Substitutions in a minibinder against a betaproteobacterial response regulator

The target is a response regulator from Betaproteobacteria, possibly a single domain of it.

Target sequence: MDIGPLNVLCIEDTESDFLLIERALRMAGLLGRCERVESSEALNAALLQSRWDLVLSDYAVPGMYFTDTLRRFLHHYPNLPLILVSGTIGEVKASVMVEVGAWDYVPKSRLRRLVPAVRRAIERAAAQAARRPAARETAPNPAGPRQR

Starting minibinder: DEERRELIEFLLRLLRGIFRAARRILDNFYKNSAYSGDYSGEQLAQAIRQIIDLLKDNSGEIRRVLERIAAA

Backbone model:
């Protein structure tokens, strides 16, 4: 399905990793806007000032705990896809994070998996948006992955 | 407090994820051992190491969440 272009927020402290992620999305024709944040303060500002279709988060960002980000998204942005993209987490721990509530996991060593994971997450978000409003009791969520 | 409720729900999700990961490790061990006929040795040692690593990898997160619940 044709799902672009997407506004993508990346929680990532490594600029070279961000550029690889950005390139993968751009080459797939998915990218509208892509921004990088590397602190909780910048994340807060980005979420308040803009609407996002997708968030990609590294696990190990200095000064941040991914589980805090994950808990926040579970309770306050339940319709905004959050994909874990990391090279430092083992696959077993990544599977635990997905069971907890991360929408998917993509290892940085296999970044070719990113685009399929994004497509699945956006399709899931669209399906959730079509459900009854009970799923919207949390804080406002700009997760509408496509313009409507 | 709503924060404490959110933290408890998150802890329950985390424990569920750890349990399911441990179950997958053991299920894979039994499956491989059934095909090979070997329920001991290196396959068992590998499964034990994986479970120990799973617990070690997540113990810090469990502790941190518990400390946050106590502080909330």
């Amino acid at each position: 399905m044709d799902i672009g272009p997407l506004n993508v927020l990346c929680i990532e402290d490594t600029e070279s990793d961000f550029l690889l992620i950005e390139r993968a999305l751009r080459m797939a024709g998915l990218l509208g806007r892509c921004e990088r944040v590397e602190s909780s303060e910048a994340l807060n500002a980005a979420l308040l000032q803009s609407r996002w279709d997708l968030v990609l988060s590294d696990y190990a960002v200095p000064g941040m705990y991914f589980t805090d980000t994950l808990r926040r998204f579970l309770h306050h942005y339940p319709n905004l896809p959050l994909i874990l993209v990391s090279g430092t987490i083992g696959e077993v721990k990544a599977s635990v994070m997905v069971e907890v509530g991360a929408w998917d996991y993509v290892p940085k060593s296999r970044l070719r998996r990113l685009v399929p994971a994004v497509r699945r997450a956006i399709e899931r978000a669209a399906a959730q948006a079509a459900r009854r409003p009970a799923a919207r009791e949390t804080a406002p969520n700009p997760a509408g992955p496509r313009q409507r | 407090d709503e924060e404490r409720r959110e933290l408890i729900e998150f802890l329950l999700r985390l424990l569920r994820g750890i349990f399911r990961a441990a179950r997958r490790i053991l299920d894979n061990f039994y499956k491989n051992s059934a095909y090979s006929g070997d329920y001991s040795g290196e396959q068992l040692a590998q499964a034990i190491r994986q479970i120990i690593d799973l617990l070690k990898d997540n113990s810090g997160e469990i502790r941190r969440v518990l400390e946050r619940i106590a502080a909330a």

Every structure and outcome here is a computed prediction, and none rests on a binding experiment.

The first round makes G17H in the binder's first helix, which is predicted to destabilize the complex. G17 only grazes the target's V96 and E99, and with histidine there the binder cannot be placed reliably. An imidazole ring may need more room than this spot offers, though the uncertain structure leaves that a guess. The starting sequence remains the working design.

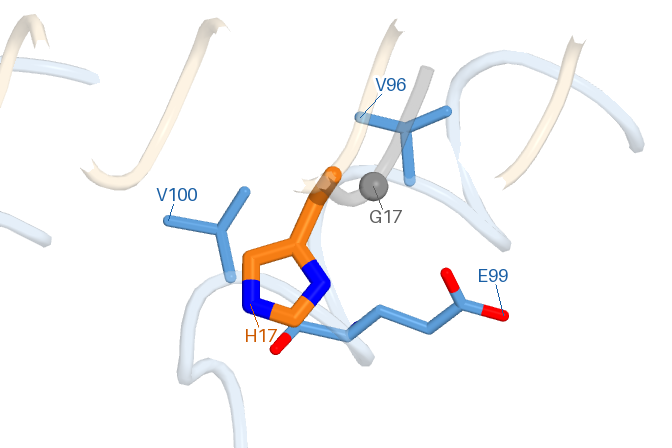
G17H near target V96, E99 and V100, with the old side chain in gray, the new one in orange and target residues in blue. Only one of the repeated predictions is pictured each time, with dashes for its possible hydrogen bonds; the text goes by what most predictions agree on, which may be fewer bonds.

With E9D, also in the first helix, the modelled interaction gets stronger. E9 rests against the target's H75, whereas D9 forms a hydrogen bond to it, and the binder's E6 gives up its backbone hydrogen bond to the same histidine. The shorter side chain plausibly holds its carboxylate at a better distance from the ring. E9D joins the working design.

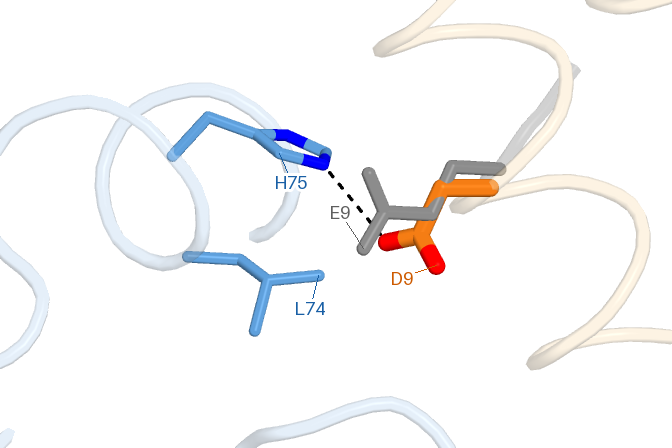
E9D with target L74 and H75.

F10L, the neighboring substitution, is predicted to stabilize the complex. F10 lies across the target's T67, L70, R71 and V100. Leucine keeps only T67 and R71, while the binder's E6 now settles against R71. Broader contact is therefore not automatically better, and removing the rigid ring may let the helix seat more comfortably. F10L is carried forward.

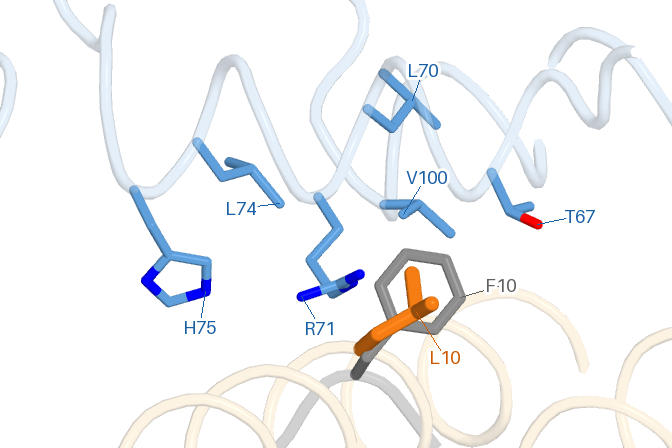
F10L among target T67, L70, R71, L74, H75 and V100.

Next is E6F, and the modelled interaction gets much weaker. E6 lies against the target's R71 and H75, with a salt bridge to R71 and a hydrogen bond to H76. The variant has no trustworthy bound arrangement. Phenylalanine can form neither polar bond, and its bulky ring may fit poorly among these side chains. E6 stays.

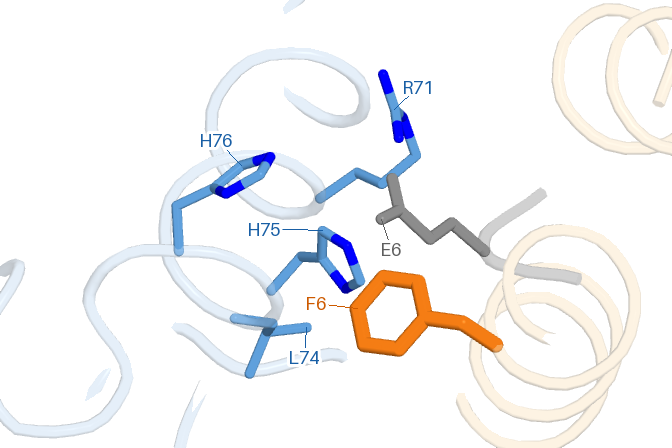
E6F beside target R71, H75 and H76.

In the second helix, R64T is predicted to destabilize the complex. R64 leans on the target's Y65, hydrogen bonds to T67 and pairs its charge with D68. Threonine, apparently too short, makes no lasting contact. The binder's E61 also trades its hydrogen bond to target T67 for one to Y59 and a salt bridge with K93, which does not make up the loss. The working design keeps R64.

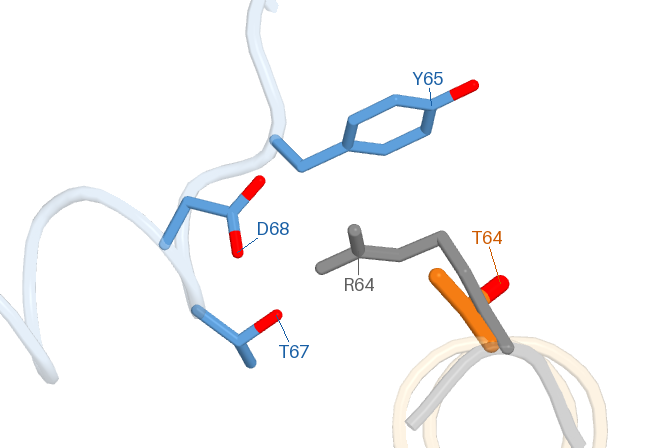
R64T with target Y65, T67 and D68.

E61R is predicted to destabilize the complex severely. E61 sits against the target's T67 and hydrogen bonds to it, but with arginine the binding mode becomes uncertain. The target's K93 is within reach of this position, so a longer, positively charged side chain may bring both repulsion and crowding. The substitution is dropped.

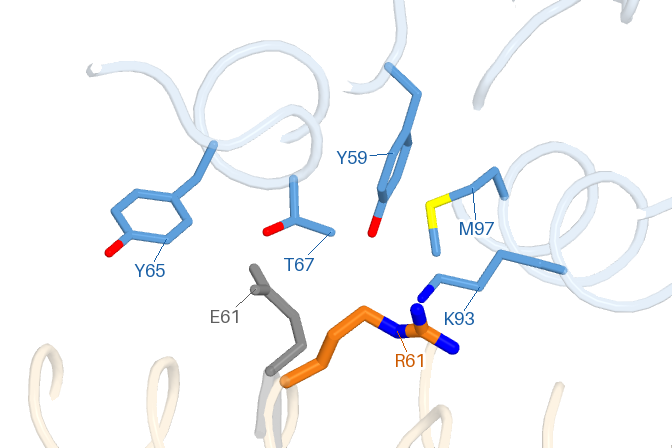
E61R, laid onto the earlier design's pose, near target Y59, Y65, T67, K93 and M97.

R16K, in the first helix, leaves the modelled interaction about as strong as before. R16 hardly reaches the target's E99, while K16 lies against it and forms a salt bridge. The binder's R20 already pairs with that glutamate, which may be why another ion pair adds so little. R16 is retained.

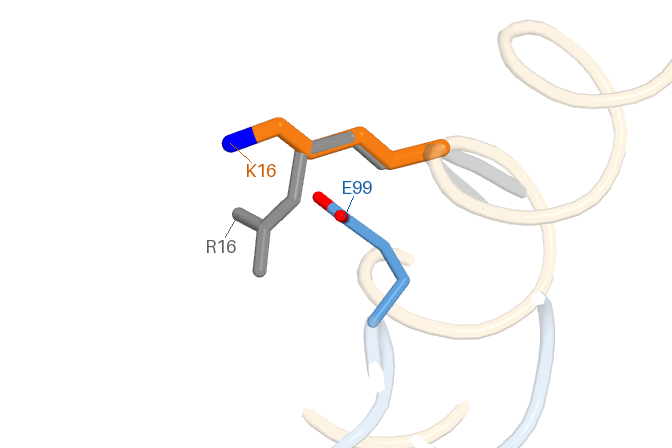
R16K and target E99.

The following round tries E6T, with essentially no predicted change in stability. Threonine still touches the target's R71 and H75, and a hydrogen bond to R71 replaces the salt bridge, although the bond to H76 is gone. A negative charge thus seems dispensable here when a small polar group can engage R71. The working design keeps E6.

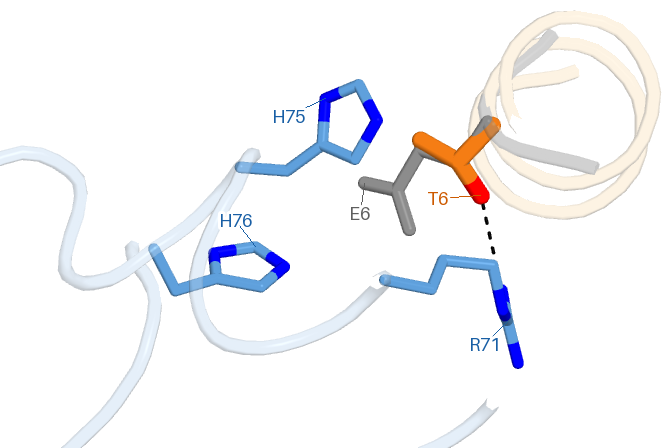
E6T with target R71, H75 and H76.

Under R64N the modelled interaction gets weaker. Asparagine only brushes the target's Y65 and loses arginine's bonds to T67 and D68. As with threonine, the binder's E61 turns from target T67 toward Y59 and K93. Both results suggest a cost when position 64 lets go of this loop and the adjoining helix. R64 stays.

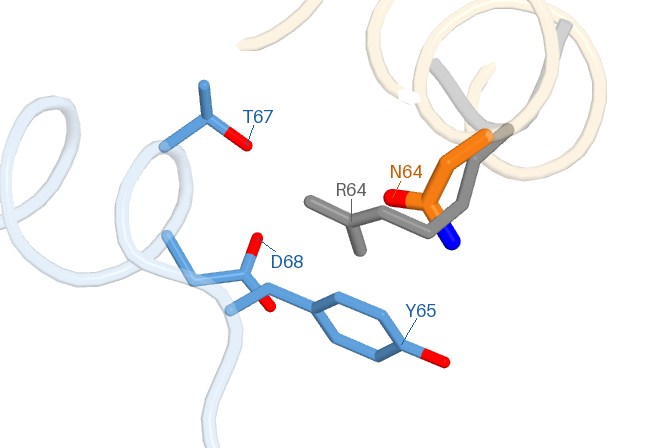
R64N beside target Y65, T67 and D68.

R20K+E61D changes both helices and is predicted to stabilize the complex. K20 preserves arginine's packing and salt bridge with the target's E99. D61 still rests on target T67, but exchanges the hydrogen bond there for one to Y59 and a salt bridge with K93. The binder's N58 also gains a hydrogen bond to K93. The visible changes center on position 61, where a short acid suits the nearby lysine, but neither substitution is tested alone, so the gain belongs to the pair. Both enter the working design.

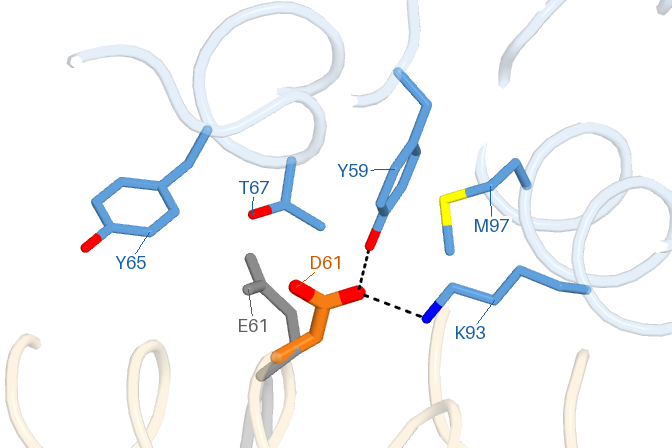
E61D among target Y59, Y65, T67, K93 and M97.

E6M+L7A makes no appreciable difference to predicted stability. M6 lies along the target's R71, H75 and H76 without glutamate's polar bonds, and A7 retains little of leucine's contact with R71. Elsewhere the binder's L10 reaches target L70 and V100, and its V65 meets T67, while R64 loses its bonds to T67 and D68. Added packing may offset the lost polar contacts. Neither substitution is kept.

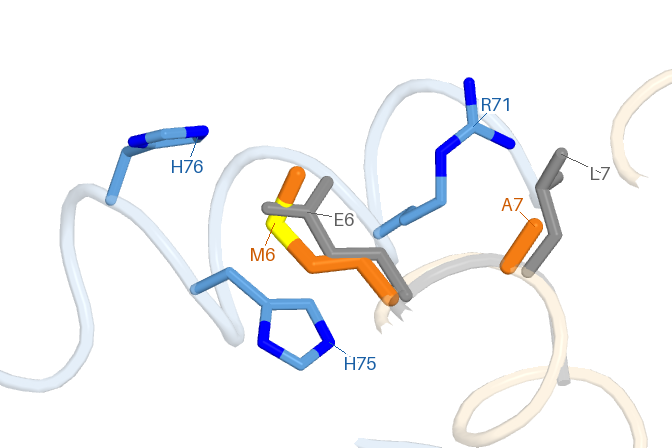
E6M+L7A with target R71, H75 and H76.

After V65I, in the binder's second helix, the modelled interaction is about the same. Neither valine nor isoleucine holds a consistent contact with the target, so the extra carbon seems to have nothing to press against. V65 remains.

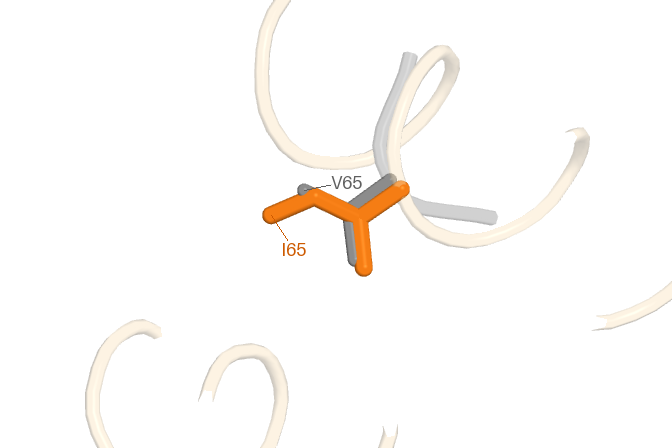
V65I, with no target residue close enough to be drawn.

N58A+R64M is predicted to destabilize the complex. Alanine gives up N58's packing and hydrogen bond with the target's K93, although the binder's D57 now leans on that lysine. Methionine preserves the contact with target Y65 but loses the bonds to T67 and D68. Nonpolar groups appear to be poor replacements in this polar region, though the loss cannot be divided between the two positions. The working design is unchanged.

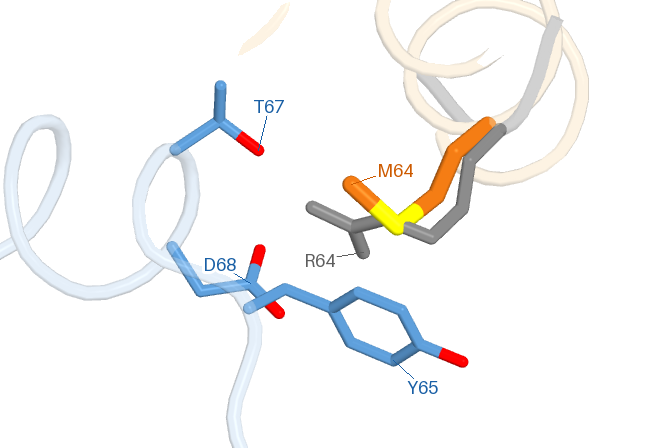
R64M near target Y65, T67 and D68.

With L10Q+R64N, the modelled interaction holds roughly steady. Q10 packs on the target's T67 and R71 as leucine does and adds a hydrogen bond to the T67 backbone. N64 lacks the salt bridge to D68, but this time stays against target Y65 and bonded to T67. The binder's R13 moves its hydrogen bond from the backbone of target V100 to that of E99, R16 settles against E99, and R68 is no longer close to target R71. R64N alone was unfavorable earlier, so either Q10 or the intervening R20K+E61D may cushion it. The pair is not adopted.

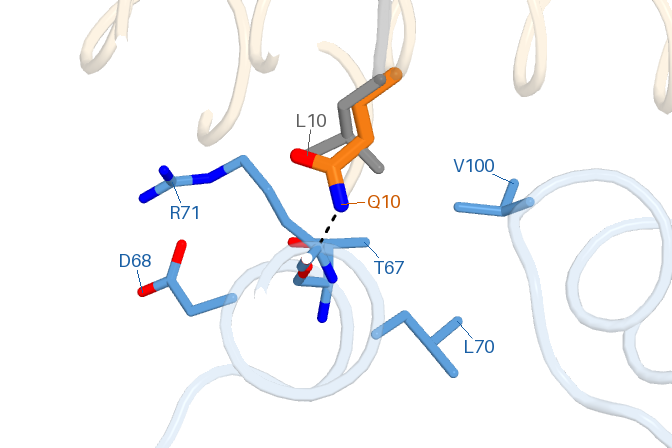
L10Q among target T67, D68, L70, R71 and V100.

R68Q, near the end of the second helix, is predicted to stabilize the complex. The binder's R68 forms a salt bridge with the target's D68, but also brings its positive charge close to target R71. Neutral glutamine holds D68 through a hydrogen bond without that repulsion. The relief probably outweighs losing both the salt bridge and the hydrogen bond from binder R64 to target T67. R68Q joins the working design.

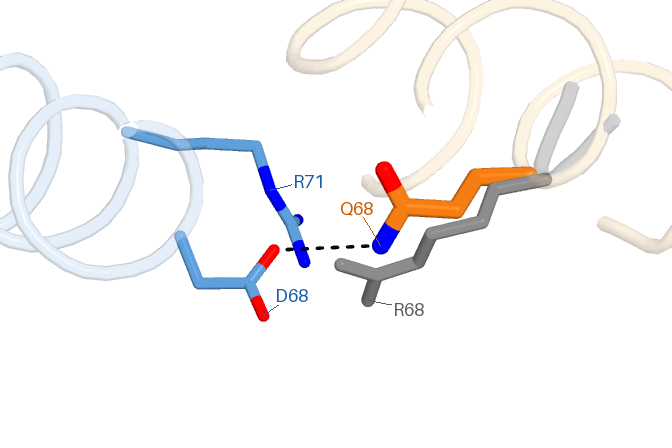
Binder substitution R68Q with target D68 and R71.

For R24K, in the first helix, predicted stability is effectively unchanged. R24 hydrogen bonds to the target's S95, whereas lysine finds no regular partner. This bond at the edge of the interface seems to contribute little. R24 stays.

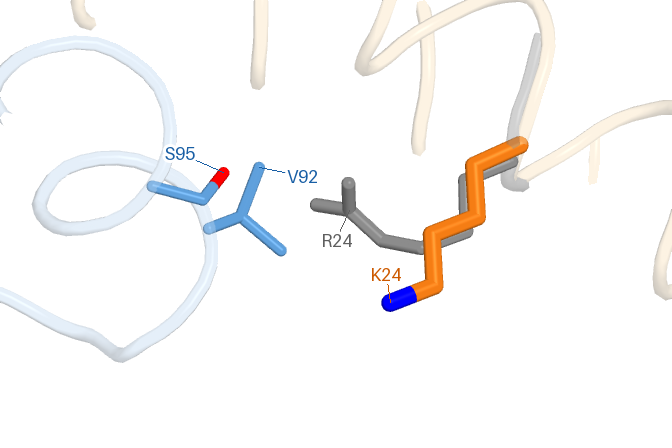
R24K near target V92 and S95.

The next round makes A21T, and the modelled interaction gets weaker. Alanine and threonine both just skim the target's V92, S95 and V96, so the local contacts do not explain the result. The salt bridge that binder R16 has by now formed with target E99 disappears, perhaps because the branched side chain nudges the helix. A21 is retained.

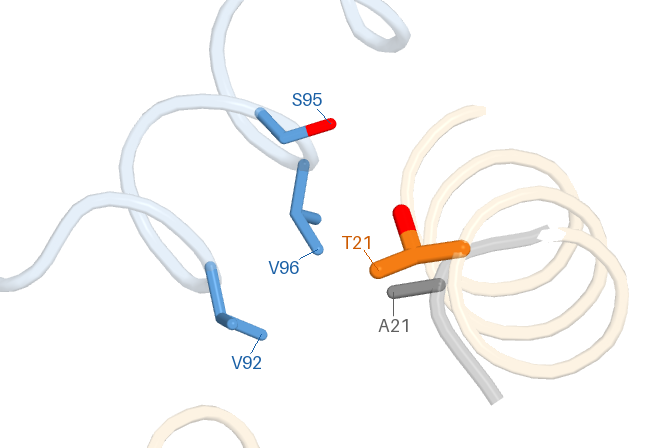
A21T facing target V92, S95 and V96.

E6L+L14Q is predicted to destabilize the complex. L6 touches only the target's H75, giving up glutamate's hold on R71 and H76. Q14 still meets target V100, but sets a polar amide against a hydrophobic side chain. The binder's D9 also loses its contact with H75, and N58 its hydrogen bond to K93. Either substitution could be responsible, and both are discarded.

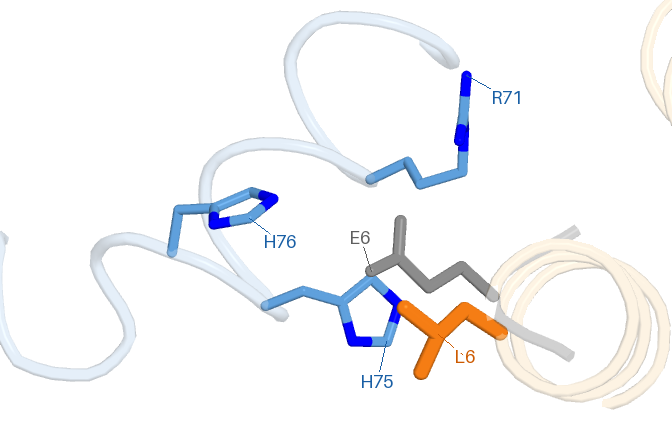
E6L with target R71, H75 and H76.

L10M leaves the modelled interaction neither clearly stronger nor weaker. Methionine keeps leucine's contacts with the target's T67 and R71 and extends to L70 and V100, while the binder's E6 comes to rest against H76. As with phenylalanine, covering more of this patch brings no advantage over leucine. L10 stays.

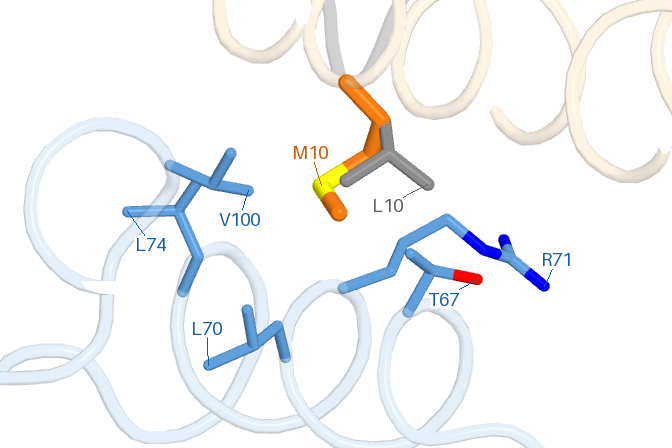
L10M among target T67, L70, R71, L74 and V100.

The best design overall is the working design carrying E9D+F10L+R20K+E61D+R68Q. It is predicted to form a much more stable complex than the starting sequence, and its interface is modelled with confidence.

Final minibinder: DEERRELIDLLLRLLRGIFKAARRILDNFYKNSAYSGDYSGEQLAQAIRQIIDLLKDNSGDIRRVLEQIAAA

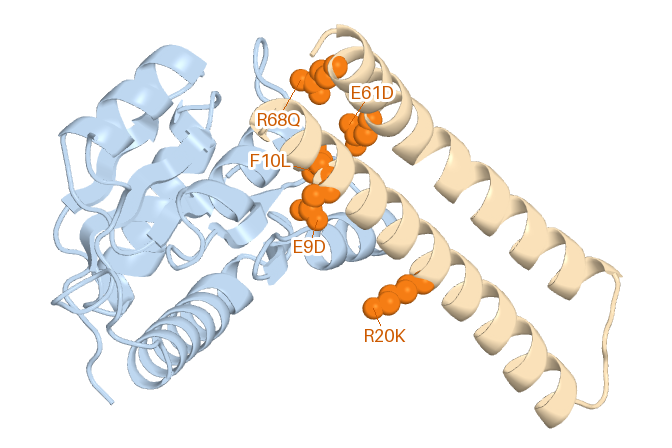
The whole final complex, with the target in pale blue, the binder in pale orange and the side chains that differ from the start as orange spheres.

Along the binder's first helix, the predictions favor modest hydrophobic packing flanked by polar contacts. Leucine at position 10 suits the target's T67 and R71 better than phenylalanine, and methionine does about as well. The binder's L7 rests on target R71, while R13 and L14 cover V100. Aspartate is preferred over glutamate at position 9, facing target H75. Position 6 works best among the side chains that keep contact with target R71, whether glutamate, threonine or, alongside L7A, methionine. Positive side chains at 16 and 20 complement target E99, while the bond made by binder R24 appears optional.

Along the second helix, the predictions favor careful matching of charges and hydrogen bonds. A short acid at position 61, adopted together with K20, engages the target's Y59 and K93, with binder D57 and N58 also bonding to that lysine. Arginine is the most dependable choice at 64, reaching target Y65 and D68. Position 68 does better with a neutral hydrogen bond donor, which can engage target D68 without repelling R71.

The predictions argue against phenylalanine at binder position 6, arginine at 61, enlarging the small residues at 17 and 21, and shortening R64 on its own. Extra contacts alone do not reliably strengthen the modelled interaction, and each side chain is best chosen for the room available and for all the charges around it.